Minibinder design against a Prevotella helicase-associated domain

The binder covers a mostly helical surface near the N-terminus of its target, a helicase-associated domain-containing protein from an unclassified Prevotella (the sequence may be a single domain of it). Alanine, leucine and methionine side chains run along this surface, bordered by polar and acidic ones, and the 90-residue binder lays its first and third helices against them. All structures and outcomes here are computed predictions, with no binding measured.

Target sequence: MARNREESWDAMYQLAVAYVMEHHQMPAKSNKEYANILNWWKYNRKKYNQGTLNNSHAEKLIELSKMRTIHELH

Starting design: NNEGLSPAEVENFFYIFRQTLRLIRRRMKKLKKVPPKAKRIFRRLQKLVKAGDKKNISLILSLYSELLAILWKQMQKEAAEAAKAAGLNQ

Predicted structure:
């Protein structure tokens, strides 16, 4: 049962950032160790696309997506 | 705090941050130079996360934010230096 506690959301965001910082992409579907990152990303992206994600979280998802493309530009 | 995290949420927070610190350590190992302040903050984070005290969750998030900013800056610096050495200017 998911909670919308800001600290819990931010912890997952920070884990995702650490992963993308290291790997320059989200975990693959086959990655059991980091499945929580992929599931979190997909869930929040769905909320963003539906317009139901609060502005603070939406801004963080955009920043995370930019981190993936920075690797490609370098 | 009347609306604090449940015991399960606290446990999950520390589990997530142990995963986070493993990834950050790998990133730090790939840098040519790890700023000394980043090393100090990382060691503090390791101790706080190992202790698992929910009173420190806000401090952990604050220290991690600072650590990330330092490491990101160093990564960009090293990427720019590598691009200059290869004759790329992007």
């Amino acid at each position: 049962m998911a909670r919308n506690r800001e600290e819990s959301w931010d912890a997952m965001y920070q884990l995702a950032v650490a992963y993308v910082m290291e790997h320059h992409q989200m975990p693959a579907k086959s990655n059991k160790e980091y499945a929580n990152i992929l599931n979190w990303w997909k869930y929040n992206r769905k909320k963003y696309n539906q317009g139901t994600l609060n502005n603070s979280h939406a801004e963080k998802l955009i920043e995370l997506s930019k981190m993936r493309t920075i690797h490609e530009l370098h | 705090n009347n609306e604090g995290l449940s015991p399960a949420e606290v446990e999950n927070f520390f589990y997530i941050f142990r995963q986070t610190l493993r990834l950050i350590r790998r990133r730090m190992k790939k840098l040519k130079k790890v700023p000394p302040k980043a090393k100090r903050i990382f060691r503090r984070l390791q101790k706080l996360v190992k202790a698992g005290d929910k009173k420190n969750i806000s401090l952990i998030l604050s220290l991690y934010s600072e650590l990330l900013a330092i490491l990101w800056k160093q990564m960009q610096k090293e990427a720019a230096e590598a691009a200059k050495a290869a004759g790329l200017n992007q």

Each round makes substitutions in the binder and is compared with the parent, the best design up to that point.

Round 1. R26M ranks higher and becomes the parent. Binder Arg26, on helix 1, only grazes target Glu22, His23 and Tyr34, and methionine keeps just the light touch on Glu22. Binder Tyr64 also loses its hydrogen bond to the backbone of target Gln14, so the contacts do not explain the gain.

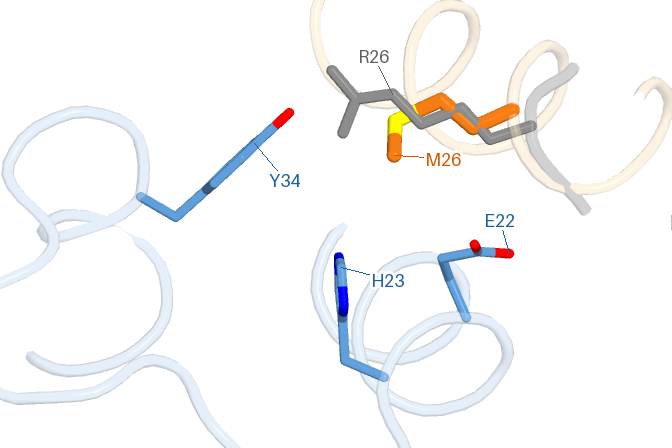
R26M beside target Glu22, His23 and Tyr34, with the old side chain gray, the new one orange and target residues blue. Throughout, dashed lines are the polar contacts of just the one model drawn; the discussion ignores those that don't recur across predictions.

Round 2. With L23W, the modelled interface deteriorates sharply. Binder Leu23, on helix 1, rests against target Ala18, Tyr19 and Tyr34, whereas the tryptophan variant cannot be placed reliably on the target. The site probably fits leucine closely and cannot accommodate the large, rigid indole.

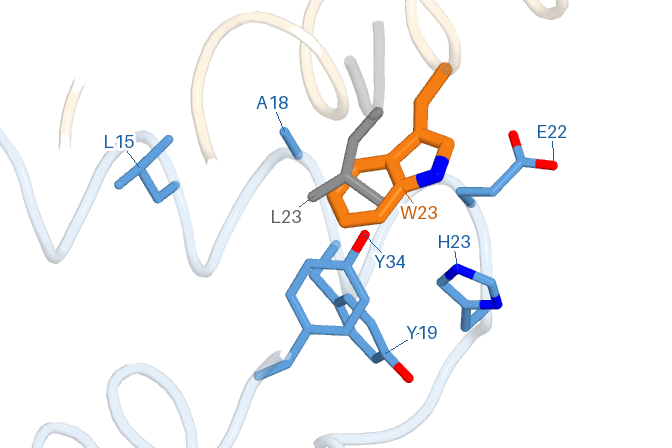
L23W among target Ala18, Tyr19 and Tyr34.

Round 3. K30A is less likely to bind, by the model. Binder Lys30, further along helix 1, lies against target Glu22 and forms a salt bridge with it. Alanine, short and uncharged, makes no lasting contact, which likely accounts for the drop.

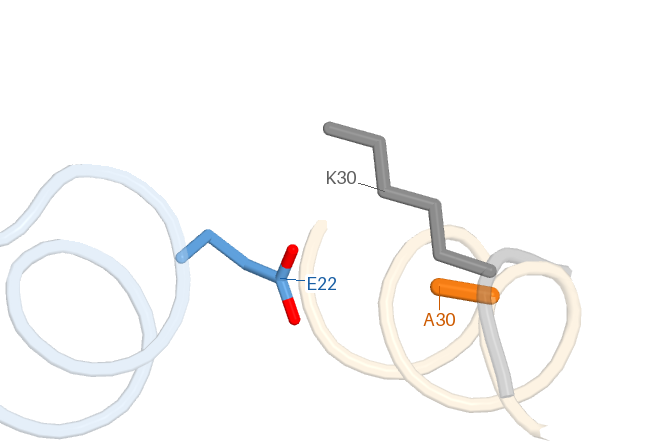
K30A beside target Glu22.

Round 4. K30E ranks lower. The salt bridge gives way to a negative charge close to target Glu22, and binder Leu5 loses its packing on target Arg5. Together with alanine, this suggests that position 30 needs its positive charge, so lysine stays.

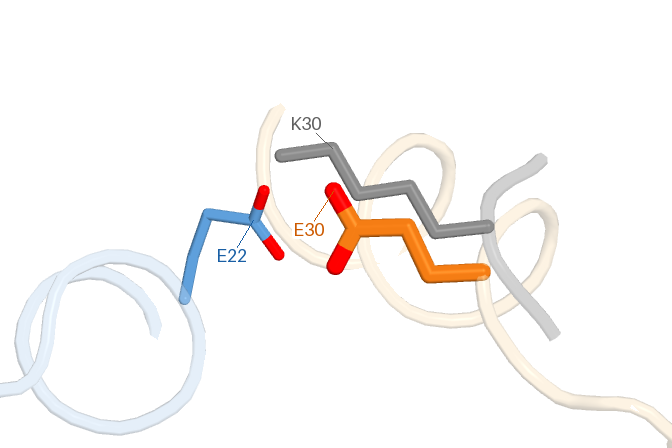
K30E beside target Glu22.

Round 5. E9Q+L23Y+R27N is far less likely to bind, by the model, which finds no dependable pose for it. In the parent's helix 1, Glu9 only brushes the target's N-terminal end, Leu23 fills its nonpolar site, and Arg27 forms a salt bridge with target Glu22. A bulky ring at 23 or the missing charge at 27 could be responsible, but the effects cannot be separated.

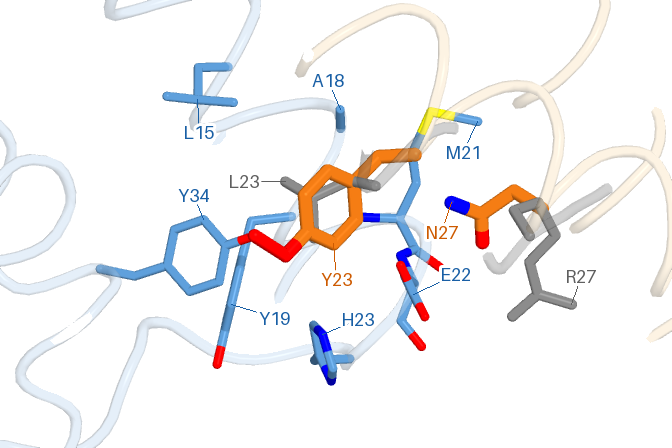
L23Y and R27N near target Ala18, Tyr19, Glu22 and Tyr34.

Round 6. N2H leaves the ranking essentially unchanged, and the parent is kept. Binder Asn2, in the N-terminal loop, makes only glancing contact with target Glu7, and histidine has no persistent partner. This position seems to contribute little.

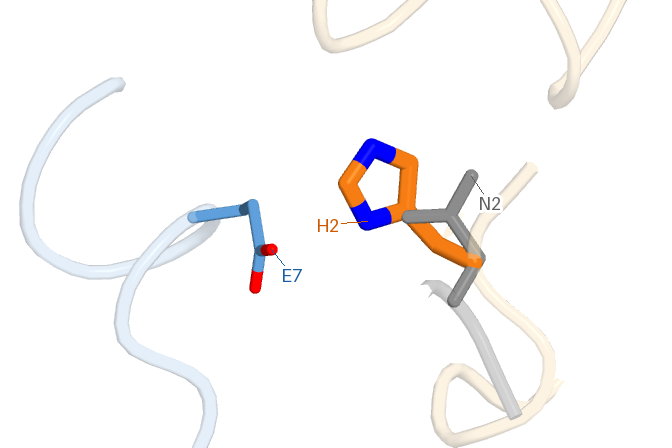
N2H near target Glu7.

Round 7. Y64W ranks about level with the parent and is not adopted. Binder Tyr64, on helix 3, leans on target Gln14. Tryptophan keeps that contact, adds a hydrogen bond to Gln14 and reaches target Ala18, while binder Ile24 gains packing on target Met21. Extra contacts from a larger ring bring no predicted benefit here.

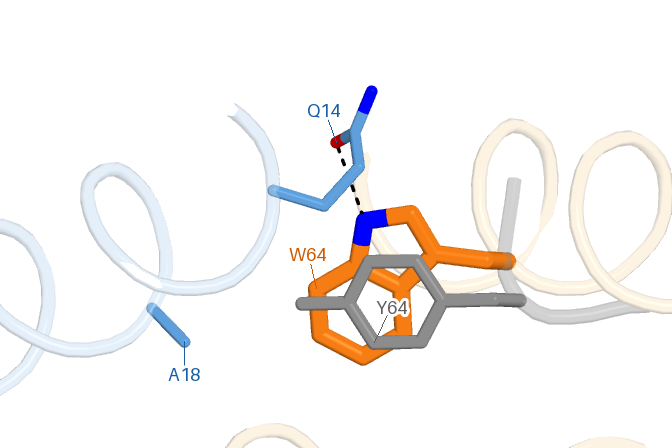
Y64W against target Gln14 and Ala18.

Round 8. T20S+L23Q+R27K ranks much lower. No convincing placement remains for this variant of helix 1. Serine trims binder Thr20, which lightly touches target Gln14, Leu15 and Ala18; glutamine brings a polar amide to the nonpolar site of Leu23; and lysine keeps the charge of Arg27 but shortens its reach. Lost hydrophobic packing is a plausible cause, though no substitution is isolated.

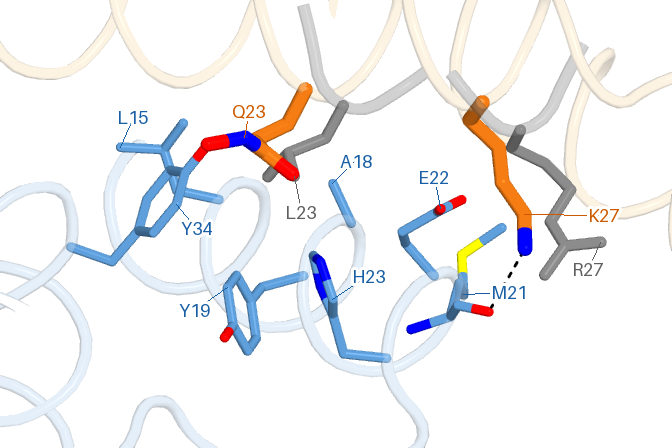
L23Q and R27K near target Ala18, Tyr19, Glu22 and Tyr34.

Round 9. Under Q19G+I24M+L68K the modelled interface deteriorates severely, and the binder's position becomes uncertain. Binder Gln19, on helix 1, packs against target Leu15 and Tyr34 and hydrogen-bonds to Asn36 and the Glu33 backbone. Glycine can do none of this and tends to destabilize helices. Binder Ile24 just reaches target Ala18 and Met21, while lysine adds a charge where binder Leu68 rests on Met21. Any of these changes may contribute.

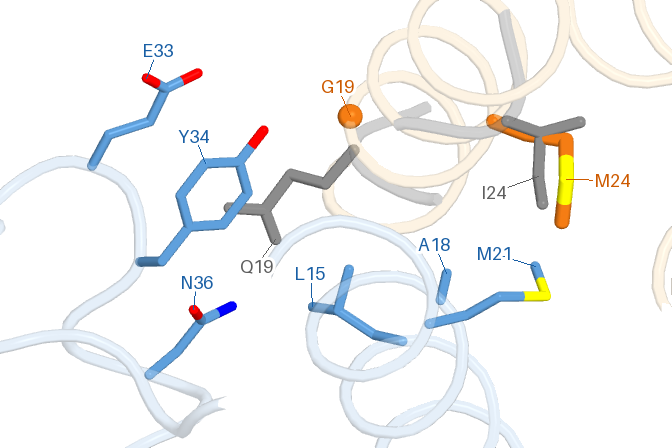
Q19G and I24M, laid onto the earlier design's pose, near target Leu15, Ala18, Met21, Glu33, Tyr34 and Asn36.

Round 10. The model finds Q19K less likely to bind. Lysine retains the hydrogen bond to the target's Glu33 backbone and the packing on Tyr34, but gives up the bond to Asn36 and the contact with Leu15. Glutamine's amide can both donate and accept hydrogen bonds, which may be why it suits this spot better.

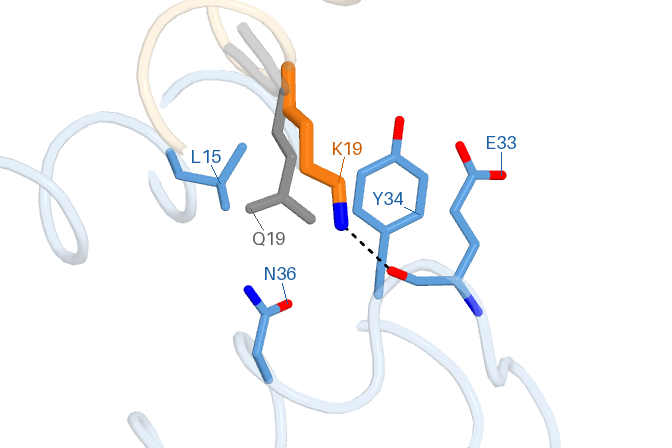
Q19K among target Leu15, Glu33, Tyr34 and Asn36.

Round 11. With G4N+T20I+L67A the modelled interface improves, and all three substitutions carry forward. Binder Ile20 packs against target Gln14 and Leu15, which threonine only skimmed. In the binder's N-terminal loop, Asn4 makes a backbone hydrogen bond to target Arg5, and nearby Glu9 gains a salt bridge to the same arginine. Binder position 67, on helix 3, has no regular target contact before or after. This round alone cannot assign the credit.

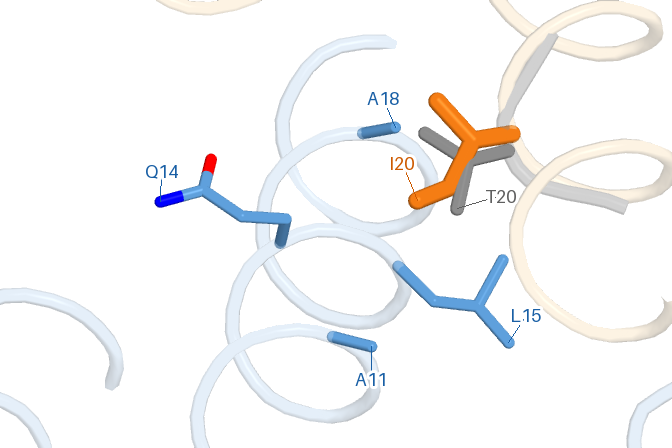
T20I against target Ala11, Gln14, Leu15 and Ala18.

Round 12. N4G is about as likely to bind as the parent, by the model, so asparagine stays. Restoring glycine removes the backbone hydrogen bond to target Arg5, while binder Glu3 and Leu5 pick up contacts with target Asn4. The loop appears to have interchangeable arrangements, and G4N probably supplied little of the preceding gain.

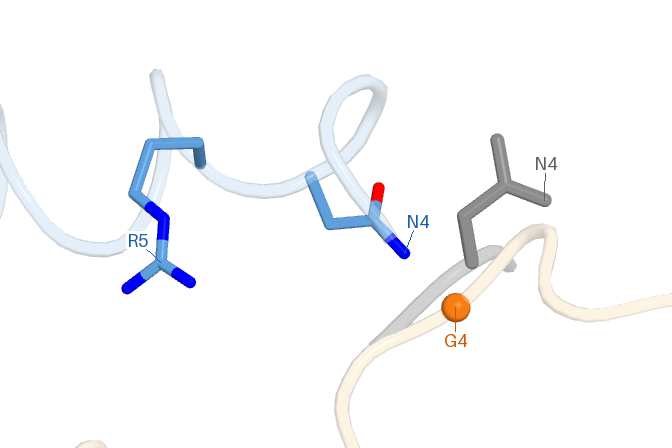
N4G near target Asn4 and Arg5.

Round 13. I20T ranks far lower and is dropped. Threonine still meets target Leu15 but loses the packing on Gln14, and new contacts from binder Phe17, Ile24 and Leu61 do not compensate. This reversal points to Ile20 as the main source of the gain in round 11, presumably because its larger, wholly nonpolar side chain fills the space better.

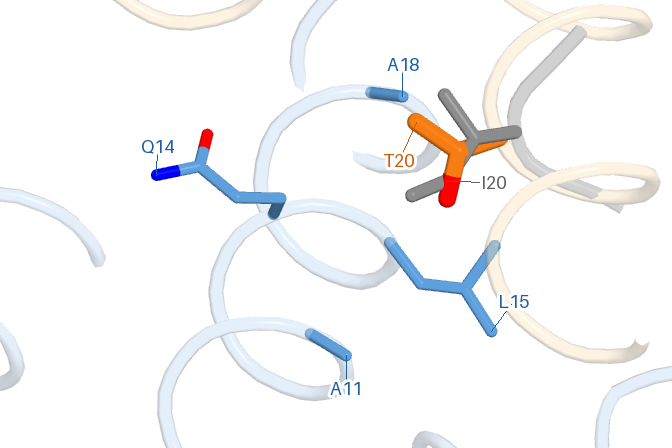
I20T against target Ala11, Gln14, Leu15 and Ala18.

Round 14. Y64I is much more likely to bind, by the model, and becomes the parent. Isoleucine packs on target Gln14 just as tyrosine does, so the local contacts do not explain so large a change. Elsewhere, binder Phe13 gains packing on target Glu7 and Ser8, while binder Asn4 and Glu9 release target Arg5. A compact side chain may let the helices settle better than either aromatic ring allows.

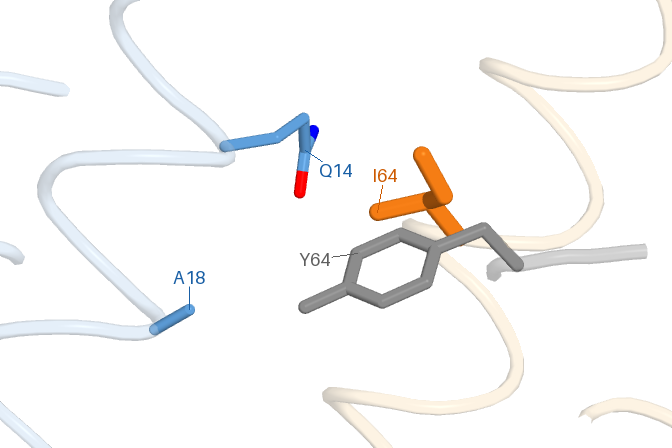
Y64I beside target Gln14 and Ala18.

Round 15. L23D makes the modelled interface deteriorate steeply. In this parent, Leu23 contacts target Ala18, Tyr19, Glu22 and Tyr34, and aspartate keeps only Ala18. A short, charged side chain probably underfills this largely nonpolar site, and the neighbouring glutamate may repel it.

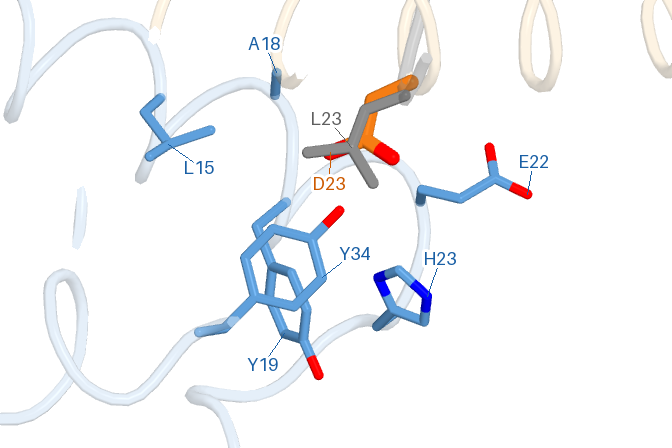
L23D among target Ala18, Tyr19, Glu22 and Tyr34.

Round 16. S58A+L68H+W72R, all on helix 3, ranks about the same, and the parent stands. Alanine forfeits binder Ser58's hydrogen bond to target Glu7. Histidine preserves Leu68's packing on target Gln14, Val17, Ala18 and Met21 and adds a hydrogen bond to Gln14. Arginine keeps Trp72's contact with target Met67 but not Met21. These changes may each be mild, or may offset one another.

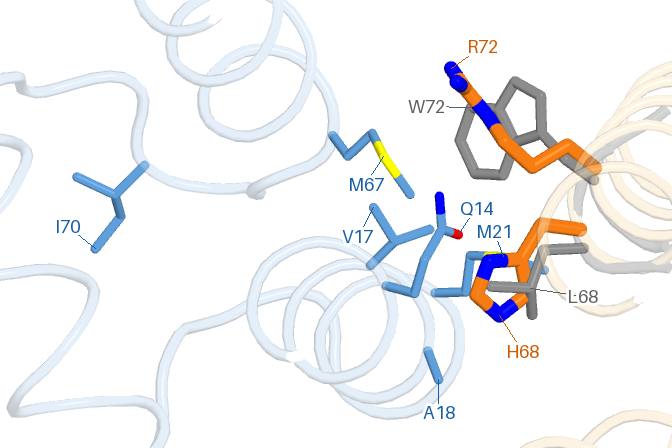
L68H and W72R near target Gln14, Val17, Ala18, Met21 and Met67.

The best design is that of round 14, carrying G4N+T20I+R26M+Y64I+L67A. It ranks far higher than the start, and its interface is predicted with confidence.

Final design: NNENLSPAEVENFFYIFRQILRLIRMRMKKLKKVPPKAKRIFRRLQKLVKAGDKKNISLILSLISEALAILWKQMQKEAAEAAKAAGLNQ

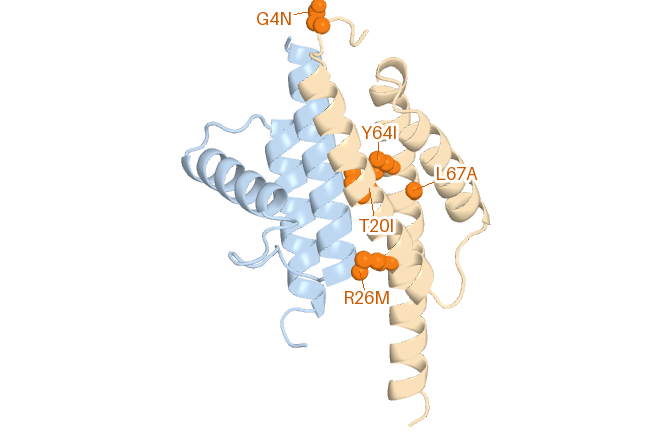
The final complex, with the target pale blue, the binder pale orange and side chains that differ from the start as orange spheres.

The predictions favor aliphatic side chains of moderate size at the centre of this interface: binder Ile20 on target Gln14 and Leu15, Leu23 against Ala18, Tyr19 and Tyr34, and Ile64 on Gln14. Around them, they favor binder Gln19 for its hydrogen bonds to target Asn36 and the Glu33 backbone, and a positive charge at 30 facing target Glu22. Binder Arg27 shares that glutamate, and Phe13, Ile16 and Leu61 cover target Ala11, but none is varied alone. Methionine is preferred to arginine at 26 for unclear reasons, while the N-terminal loop and positions 58, 68 and 72 appear more tolerant. By the model, the things to avoid are bulky or charged residues at 23, threonine at 20, aromatic rings at 64, lysine at 19, and removing or reversing the charge at 30.